Side-chain changes in a minibinder against a Bet v I family protein

The target is a Bet v I/Major latex protein domain-containing protein from rosids, possibly a single domain of it: MGDLYRKLETDVVIEAPAWKFHEMLHRNPHHLSNIAADKVQSCELHEGEWGKVGSIIFWNYVHDGKACVAKDVIEAVDEENNSFTWKVIEGDLLDHYKNFRVTIQSIPKDKGSVIHYTLNYEKLHEDIEDSHTLLDLCVSISKAIDAHLMKEKN

The starting design is a 76-residue minibinder: MTDRERRARIATGEGEKLLARFKRRMAAARTKAERLRVRQEFFDEIDRLFDRNGLAGSPEGWALLEEAQDVYEAAN

Backbone model:
């Protein structure tokens, strides 16, 4: 019953302030097509407002060398802790998983920040591999955002 | 003046008015929850202002958010 449930986590150390990373990814993801163009081709607002709970965003991205799409609802936002959750409601991830959620928390440090990614999902069946490559994608995008934010300061 | 420069000047001018109001509201806020709400409303206002001027993500917009964040952090 619960043996298909998975939780994958990773931390990404960055130089940018946590609040800036949070604002870029949470409220301004449509800029990722310029910041990480090799990974993200577009992020479009389909319903609601950027960064608001209940809003729906649509991604065109590359995962494992393949063009993919995802439609996410912004399920939760915790502005005090620079945290938010996307729930995948349509797209290529749902060919293999269900109840797929990405939670992203930007944690301030004395120097820079740590971005904590959590993937929660259920595999559709036991033979499906865990989505470690999606975590690798998250790491790559986070580094690109960091480089962009630090370049703007200069 | 280019069209981009004109739109940036207009957005920054309006943004400075919003920032002044934000500072007054922040000074009047009495709780952490009120200060967070005032900050989030200001961030929303700036994002919408710059987006409708075709300047989403611009250095001018970020500068206003940075000043507001400094004020917010000093109050907390």
């Amino acid at each position: 019953m619960g043996d298909l449930y998975r939780k994958l986590e990773t931390d990404v150390v960055i130089e940018a302030p946590a609040w800036k990373f949070h604002e870029m990814l949470h409220r301004n993801p449509h800029h990722l097509s310029n910041i990480a163009a090799d990974k993200v081709q577009s992020c479009e607002l389909h319903e609601g407002e950027w960064g608001k709970v209940g809003s729906i965003i649509f991604w065109n991205y590359v995962h494992d060398g393949k063009a993919c799409v995802a439609k996410d609802v912004i399920e939760a936002v915790d502005e005090e802790n620079n945290s938010f959750t996307w729930k995948v409601i349509e797209g290529d991830l749902l060919d293999h998983y269900k109840n797929f959620r990405v939670t992203i928390q930007s944690i301030p440090k004395d120097k820079g920040s740590v971005i904590h990614y959590t993937l929660n999902y259920e595999k559709l069946h036991e033979d499906i591999e865990d989505s470690h490559t999606l975590l690798d994608l998250c790491v790559s995008i986070s580094k690109a955002i960091d480089a962009h934010l630090m370049k703007e300061k200069n | 003046m280019t069209d981009r420069e004109r739109r940036a000047r207009i957005a920054t001018g309006e943004g400075e008015k919003l920032l002044a109001r934000f500072k007054r509201r922040m000074a009047a806020a009495r709780t952490k929850a009120e200060r967070l709400r005032v900050r989030q409303e200001f961030f929303d206002e700036i994002d919408r202002l710059f987006d409708r001027n075709g300047l989403a993500g611009s250095p001018e917009g970020w500068a206003l958010l940075e000043e507001a964040q400094d004020v917010y952090e000093a109050a907390n």

The site on the target combines helical residues, including W19, K20, E23, M24, R27, N28, H30 and H31, with loop residues such as E49, K52 and E79. The binder faces it with helices 2 and 3. All structures and effects on binding described here are computed predictions, not measurements. Each trial makes one change to the best design so far, called the parent.

Problem: Binder W62, on helix 3, rests against target W19, K20, E23 and M24. What does the smaller ring of W62->F do?

Solution: It gives a predicted gain, and this design becomes the parent. F62 keeps those partners and adds target L149, while binder D51 and A56 pick up target H30. Phenylalanine probably fits this largely nonpolar patch more easily, letting nearby residues settle.

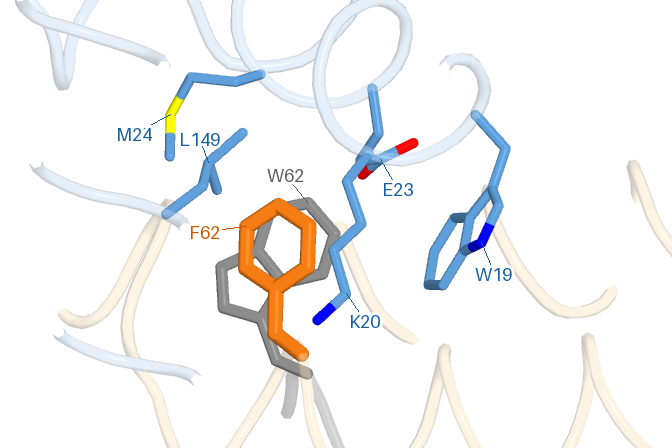
W62->F, with the old side chain in gray, the new one in orange, and target W19, K20, E23, M24 and L149 in blue. In every panel, a dashed line is a polar contact in that particular model; only those that persist from model to model count as bonds in the text.

Problem: Binder G57, in the loop between helices 2 and 3, only grazes target M24, N28, H31 and H148. How does G57->D fare?

Solution: The predicted loss is large. D57 meets target H31 and hydrogen-bonds to H148, but the binder loses its new H30 contacts and the salt bridge from its D47 to target R27. Making room for a side chain seems to displace the surrounding interface.

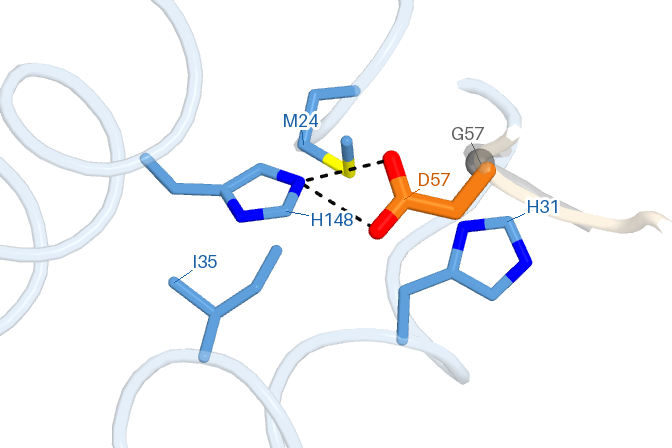
G57->D beside target M24, H31, I35 and H148.

Problem: Binder P59, on helix 3, leans on target E152. What follows from P59->D?

Solution: Predicted binding is about the same, and the parent stays. D59 has no lasting contact with the target, which suggests that the proline's contact contributes little.

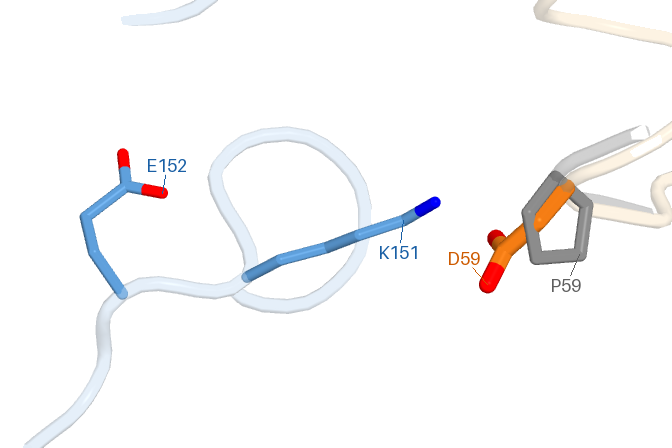
P59->D near target K151 and E152.

Problem: Binder D47, on helix 2, forms a salt bridge with target R27 while lying near the like charge of E23. What happens when D47->E lengthens the acid?

Solution: A large predicted loss results. E47 lies against target R27 without the salt bridge and hydrogen-bonds to N28. Binder D51, F62 and L65 lose touch with target H30, L149 and E23, respectively, so the extra length may shift both helices.

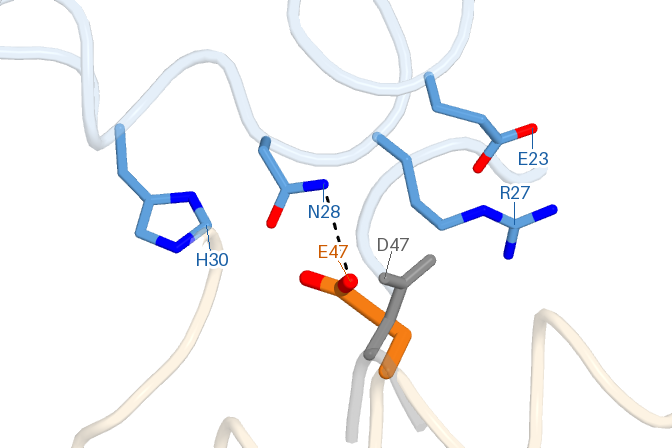
D47->E among target E23, R27, N28 and H30.

Problem: Binder Q40, on helix 2, sits against target E79. Does shortening it with Q40->T matter?

Solution: Yes, there is a predicted gain, and T40 is carried forward. Threonine only brushes target R27 and E79, and no new contact appears elsewhere, so the contacts do not explain the result.

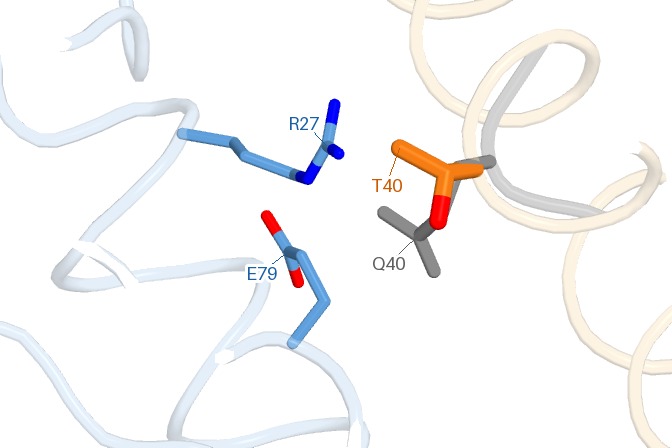
Q40->T with target R27 and E79.

Problem: Binder R9, on helix 1, has no regular partner on the target. What comes of removing its charge with R9->A?

Solution: The prediction hardly moves, and the parent is kept. A9 also stays clear of the target. Binder D51 nestles closer to target H30, apparently to little effect.

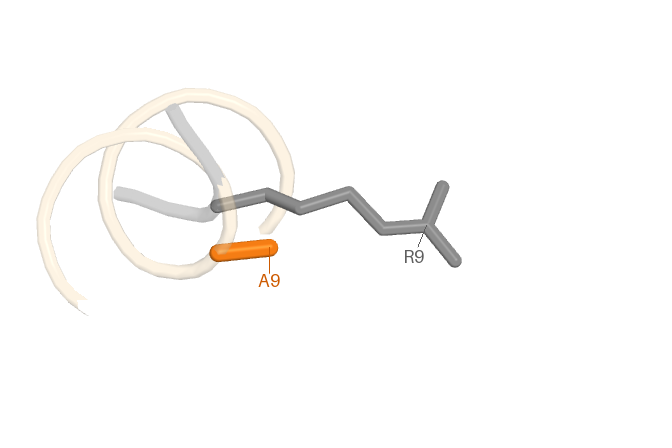
R9->A, with no target residue close enough to draw.

Problem: Binder E66, on helix 3, touches target W19 and forms a salt bridge with K20. How does the shorter acid of E66->D compare?

Solution: The two are predicted to bind about equally, so E66 remains. D66 makes both contacts, suggesting that either length can reach the target's lysine.

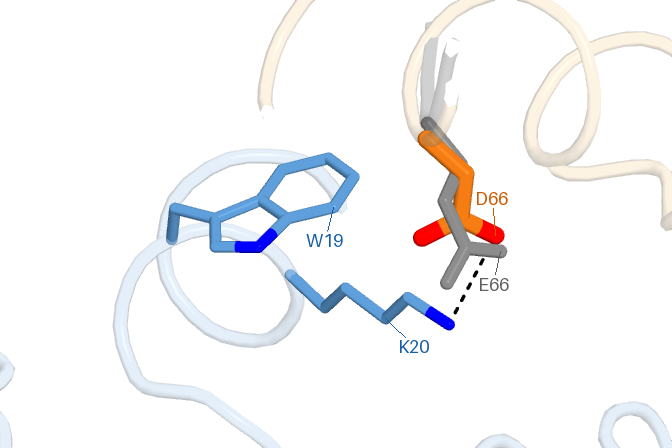
E66->D next to target W19 and K20.

Problem: Binder R48, on helix 2, pairs its positive charge with target E49. What is the effect of R48->K?

Solution: The change is neutral in the prediction and is not kept. Lysine forms the same salt bridge, so the charge probably matters more than the group that carries it.

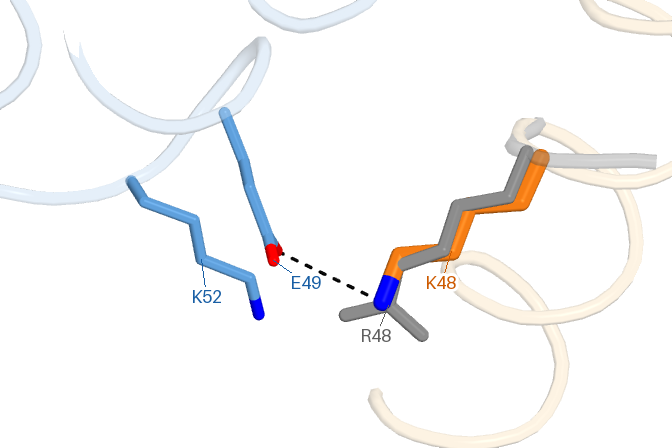
R48->K near target E49 and K52.

Problem: In the current parent, binder G57 lightly touches target M24, N28 and H31. What does a nonpolar side chain, G57->L, do in this loop?

Solution: It brings a predicted loss. L57 presses against all three, but binder A56 loses its contact with target H30 and its backbone hydrogen bond to H31, and binder F62 leaves target M24. As with aspartate, the added contacts seem to come at the neighbours' expense.

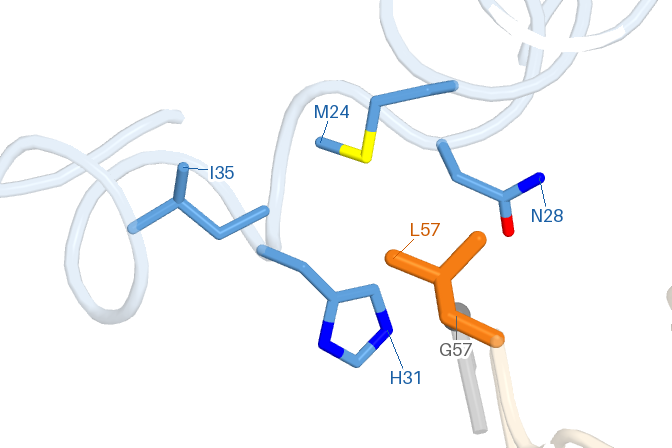
G57->L among target M24, N28, H31 and I35.

Problem: Binder D44, on helix 2, forms salt bridges with target R27 and K52. What if D44->W puts a broad aromatic ring there?

Solution: The outcome is a predicted loss. W44 lies against target E49 and K52, and both salt bridges are gone. Ring packing is probably a poor substitute for an acid between two positive charges.

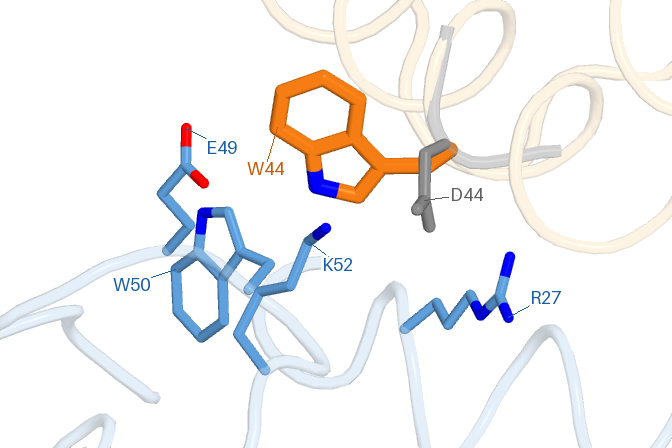
D44->W with target R27, E49, W50 and K52.

Problem: Binder A56, in the loop, rests on target H30 and makes a backbone hydrogen bond to H31. How does the larger, polar side chain of A56->N fare?

Solution: A loss is predicted. N56 keeps both contacts, and binder G57 adds a backbone hydrogen bond to target N28, but binder D51 loses its hydrogen bond to target H30. Asparagine may crowd the space around that histidine.

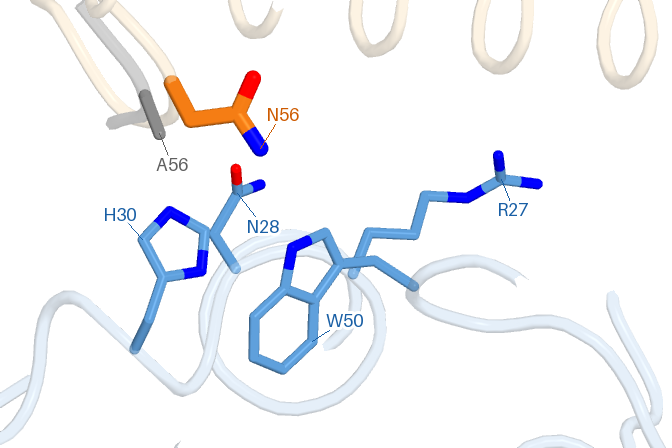
A56->N beside target R27, N28, H30 and W50.

Problem: Binder F62 touches target W19, K20, E23, M24 and L149. What happens when F62->Q trades its ring for an amide?

Solution: The design suffers a large predicted loss. Q62 holds none of those contacts steadily, binder D47 loses its salt bridge to target R27, and binder A56 leaves target H30. Since tryptophan and phenylalanine both engage this patch, it likely needs a broad nonpolar surface.

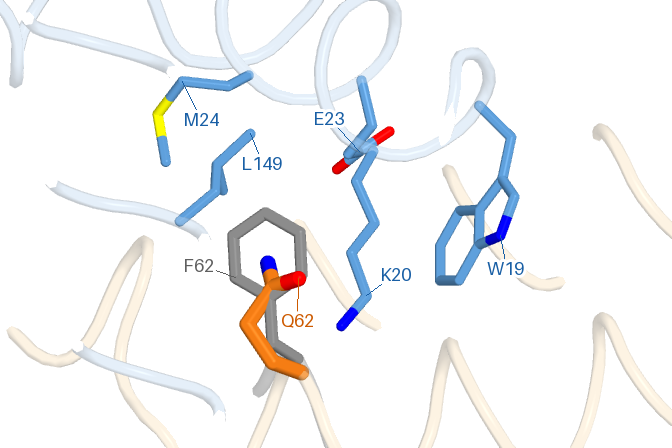
F62->Q with target W19, K20, E23, M24 and L149.

Problem: Binder D70 lies on helix 3 without a stable target contact. Does D70->E make a difference?

Solution: Essentially none is predicted, and the parent stands. E70 finds no partner either, as might be expected of a similar residue outside the contact surface.

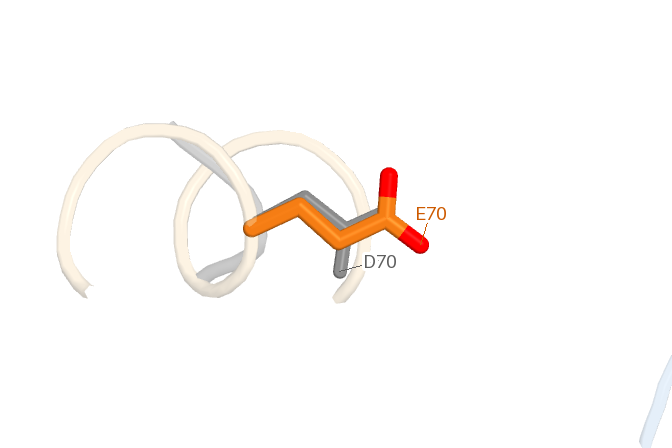
D70->E, with no target residue near enough to show.

Problem: Binder Q69, on helix 3, lies against target W19. How does the more hydrophobic Q69->L compare?

Solution: It comes out as a predicted loss. L69 still touches that tryptophan, and binder R39 adds a hydrogen bond to the backbone of target E79. These contacts offer no clear reason for the decline.

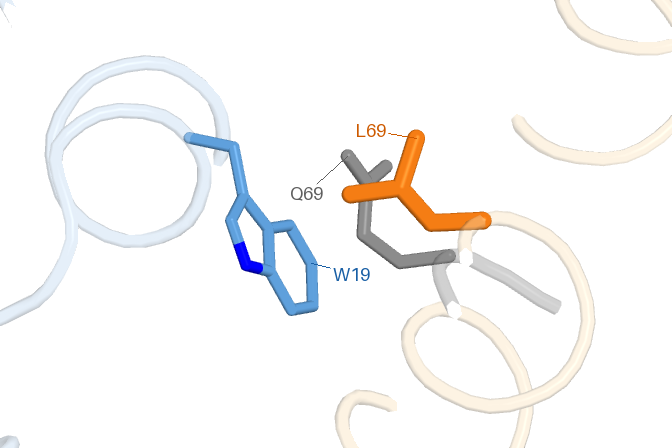
Q69->L next to target W19.

Problem: Binder L65, on helix 3, fits against target W19 and E23. What does a ring with a polar tip, L65->Y, do here?

Solution: The predicted loss is large. Y65 keeps target W19 but loses E23. Binder F62 also parts from target W19, and binder D51 and A56 from target H30. The bulky ring probably alters how the whole binder sits.

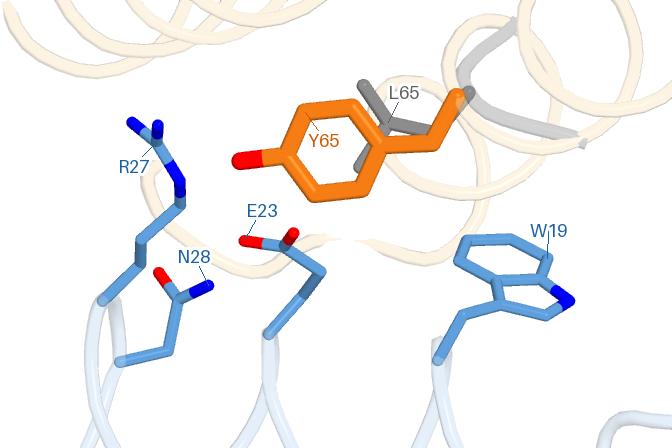
L65->Y among target W19, E23, R27 and N28.

Problem: With binder L65 still against target W19 and E23, what about L65->F, a ring without the hydroxyl?

Solution: This is also a predicted loss, though smaller than with tyrosine. F65 keeps both partners, while binder F62 again loses target W19. Together the two trials suggest that a ring fits less well than leucine and that the hydroxyl adds to the cost.

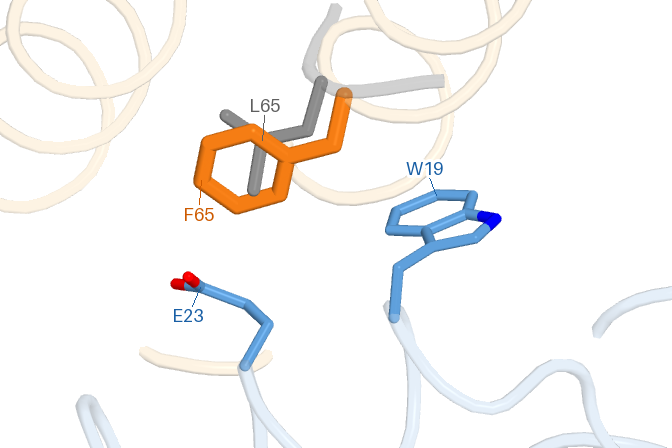
L65->F beside target W19 and E23.

Problem: Binder D47 still pairs with target R27, close to the negative charge of E23. What happens when D47->A removes the acid?

Solution: The result is a predicted gain, and A47 joins the parent. Alanine rests against target R27. Binder D51 settles onto target H30 and hydrogen-bonds to W50, and binder G57 gains a backbone hydrogen bond to target N28. Relief from repulsion and a closer fit may outweigh the lost salt bridge, and a need for a small residue would also account for the glutamate result. Binder F62 loses target W19 here too, so that contact alone is unlikely to explain the losses at binder position 65.

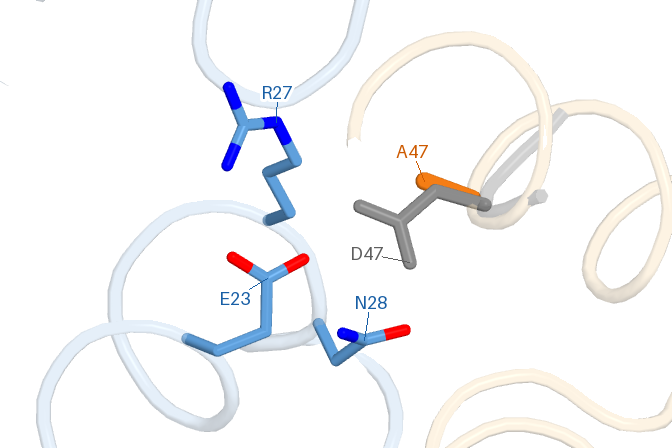
D47->A with target E23, R27 and N28.

Problem: Binder G57 now makes backbone hydrogen bonds to target N28 and H31. How does G57->L fare in this setting?

Solution: This time the predicted loss is large. L57 touches both residues but loses the hydrogen bonds. Binder A47 leaves target R27, and binder D51 gives up its packing on target H30 and its bond to W50. A more closely seated loop probably has more to lose from added bulk.

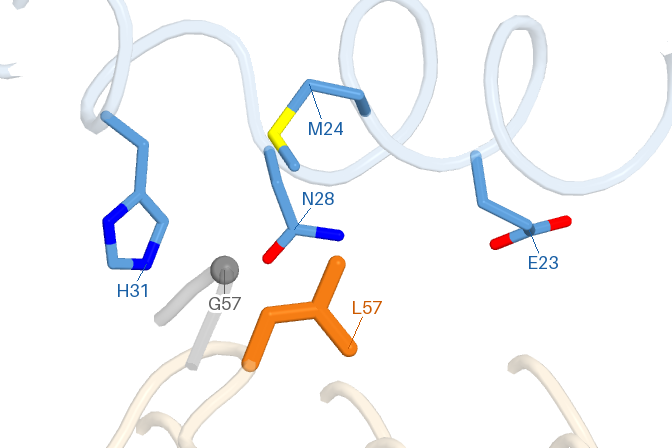
G57->L near target E23, M24, N28 and H31.

The best design overall carries Q40->T/D47->A/W62->F, with a confidently modelled interface and a large predicted gain over the start. Its sequence is: MTDRERRARIATGEGEKLLARFKRRMAAARTKAERLRVRTEFFDEIARLFDRNGLAGSPEGFALLEEAQDVYEAAN

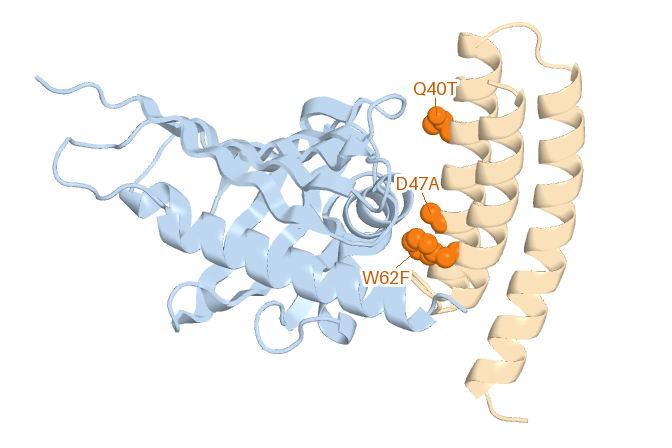
The final complex, with the target in pale blue, the binder in pale orange, and the side chains of Q40->T/D47->A/W62->F as orange spheres.

The predictions favor a binder that lays well-sized nonpolar side chains over target W19, K20, E23 and M24. Binder F43, F62 and L65 carry this patch, though F43 is never varied. Position 62 does best with phenylalanine and poorly with polar glutamine, while position 65 prefers leucine to either ring tried. Nearby, binder position 69 favors glutamine over leucine, and on helix 2 position 40 favors threonine over glutamine, both for unclear reasons.

Around that patch, the predictions favor matched charges: an acid at binder position 44 for target R27 and K52, arginine or lysine at binder 48 for target E49, and either acid at binder 66 for target K20. Binder position 47, close to target E23, does best small and uncharged. The binder's loop favors A56 and G57, whose backbone bonds to target N28 and H31 while binder D51 holds target H30 and W50. The changes to avoid in the binder are added bulk in that loop, a longer acid at 47, and trading the salt bridges at 44 for a large ring.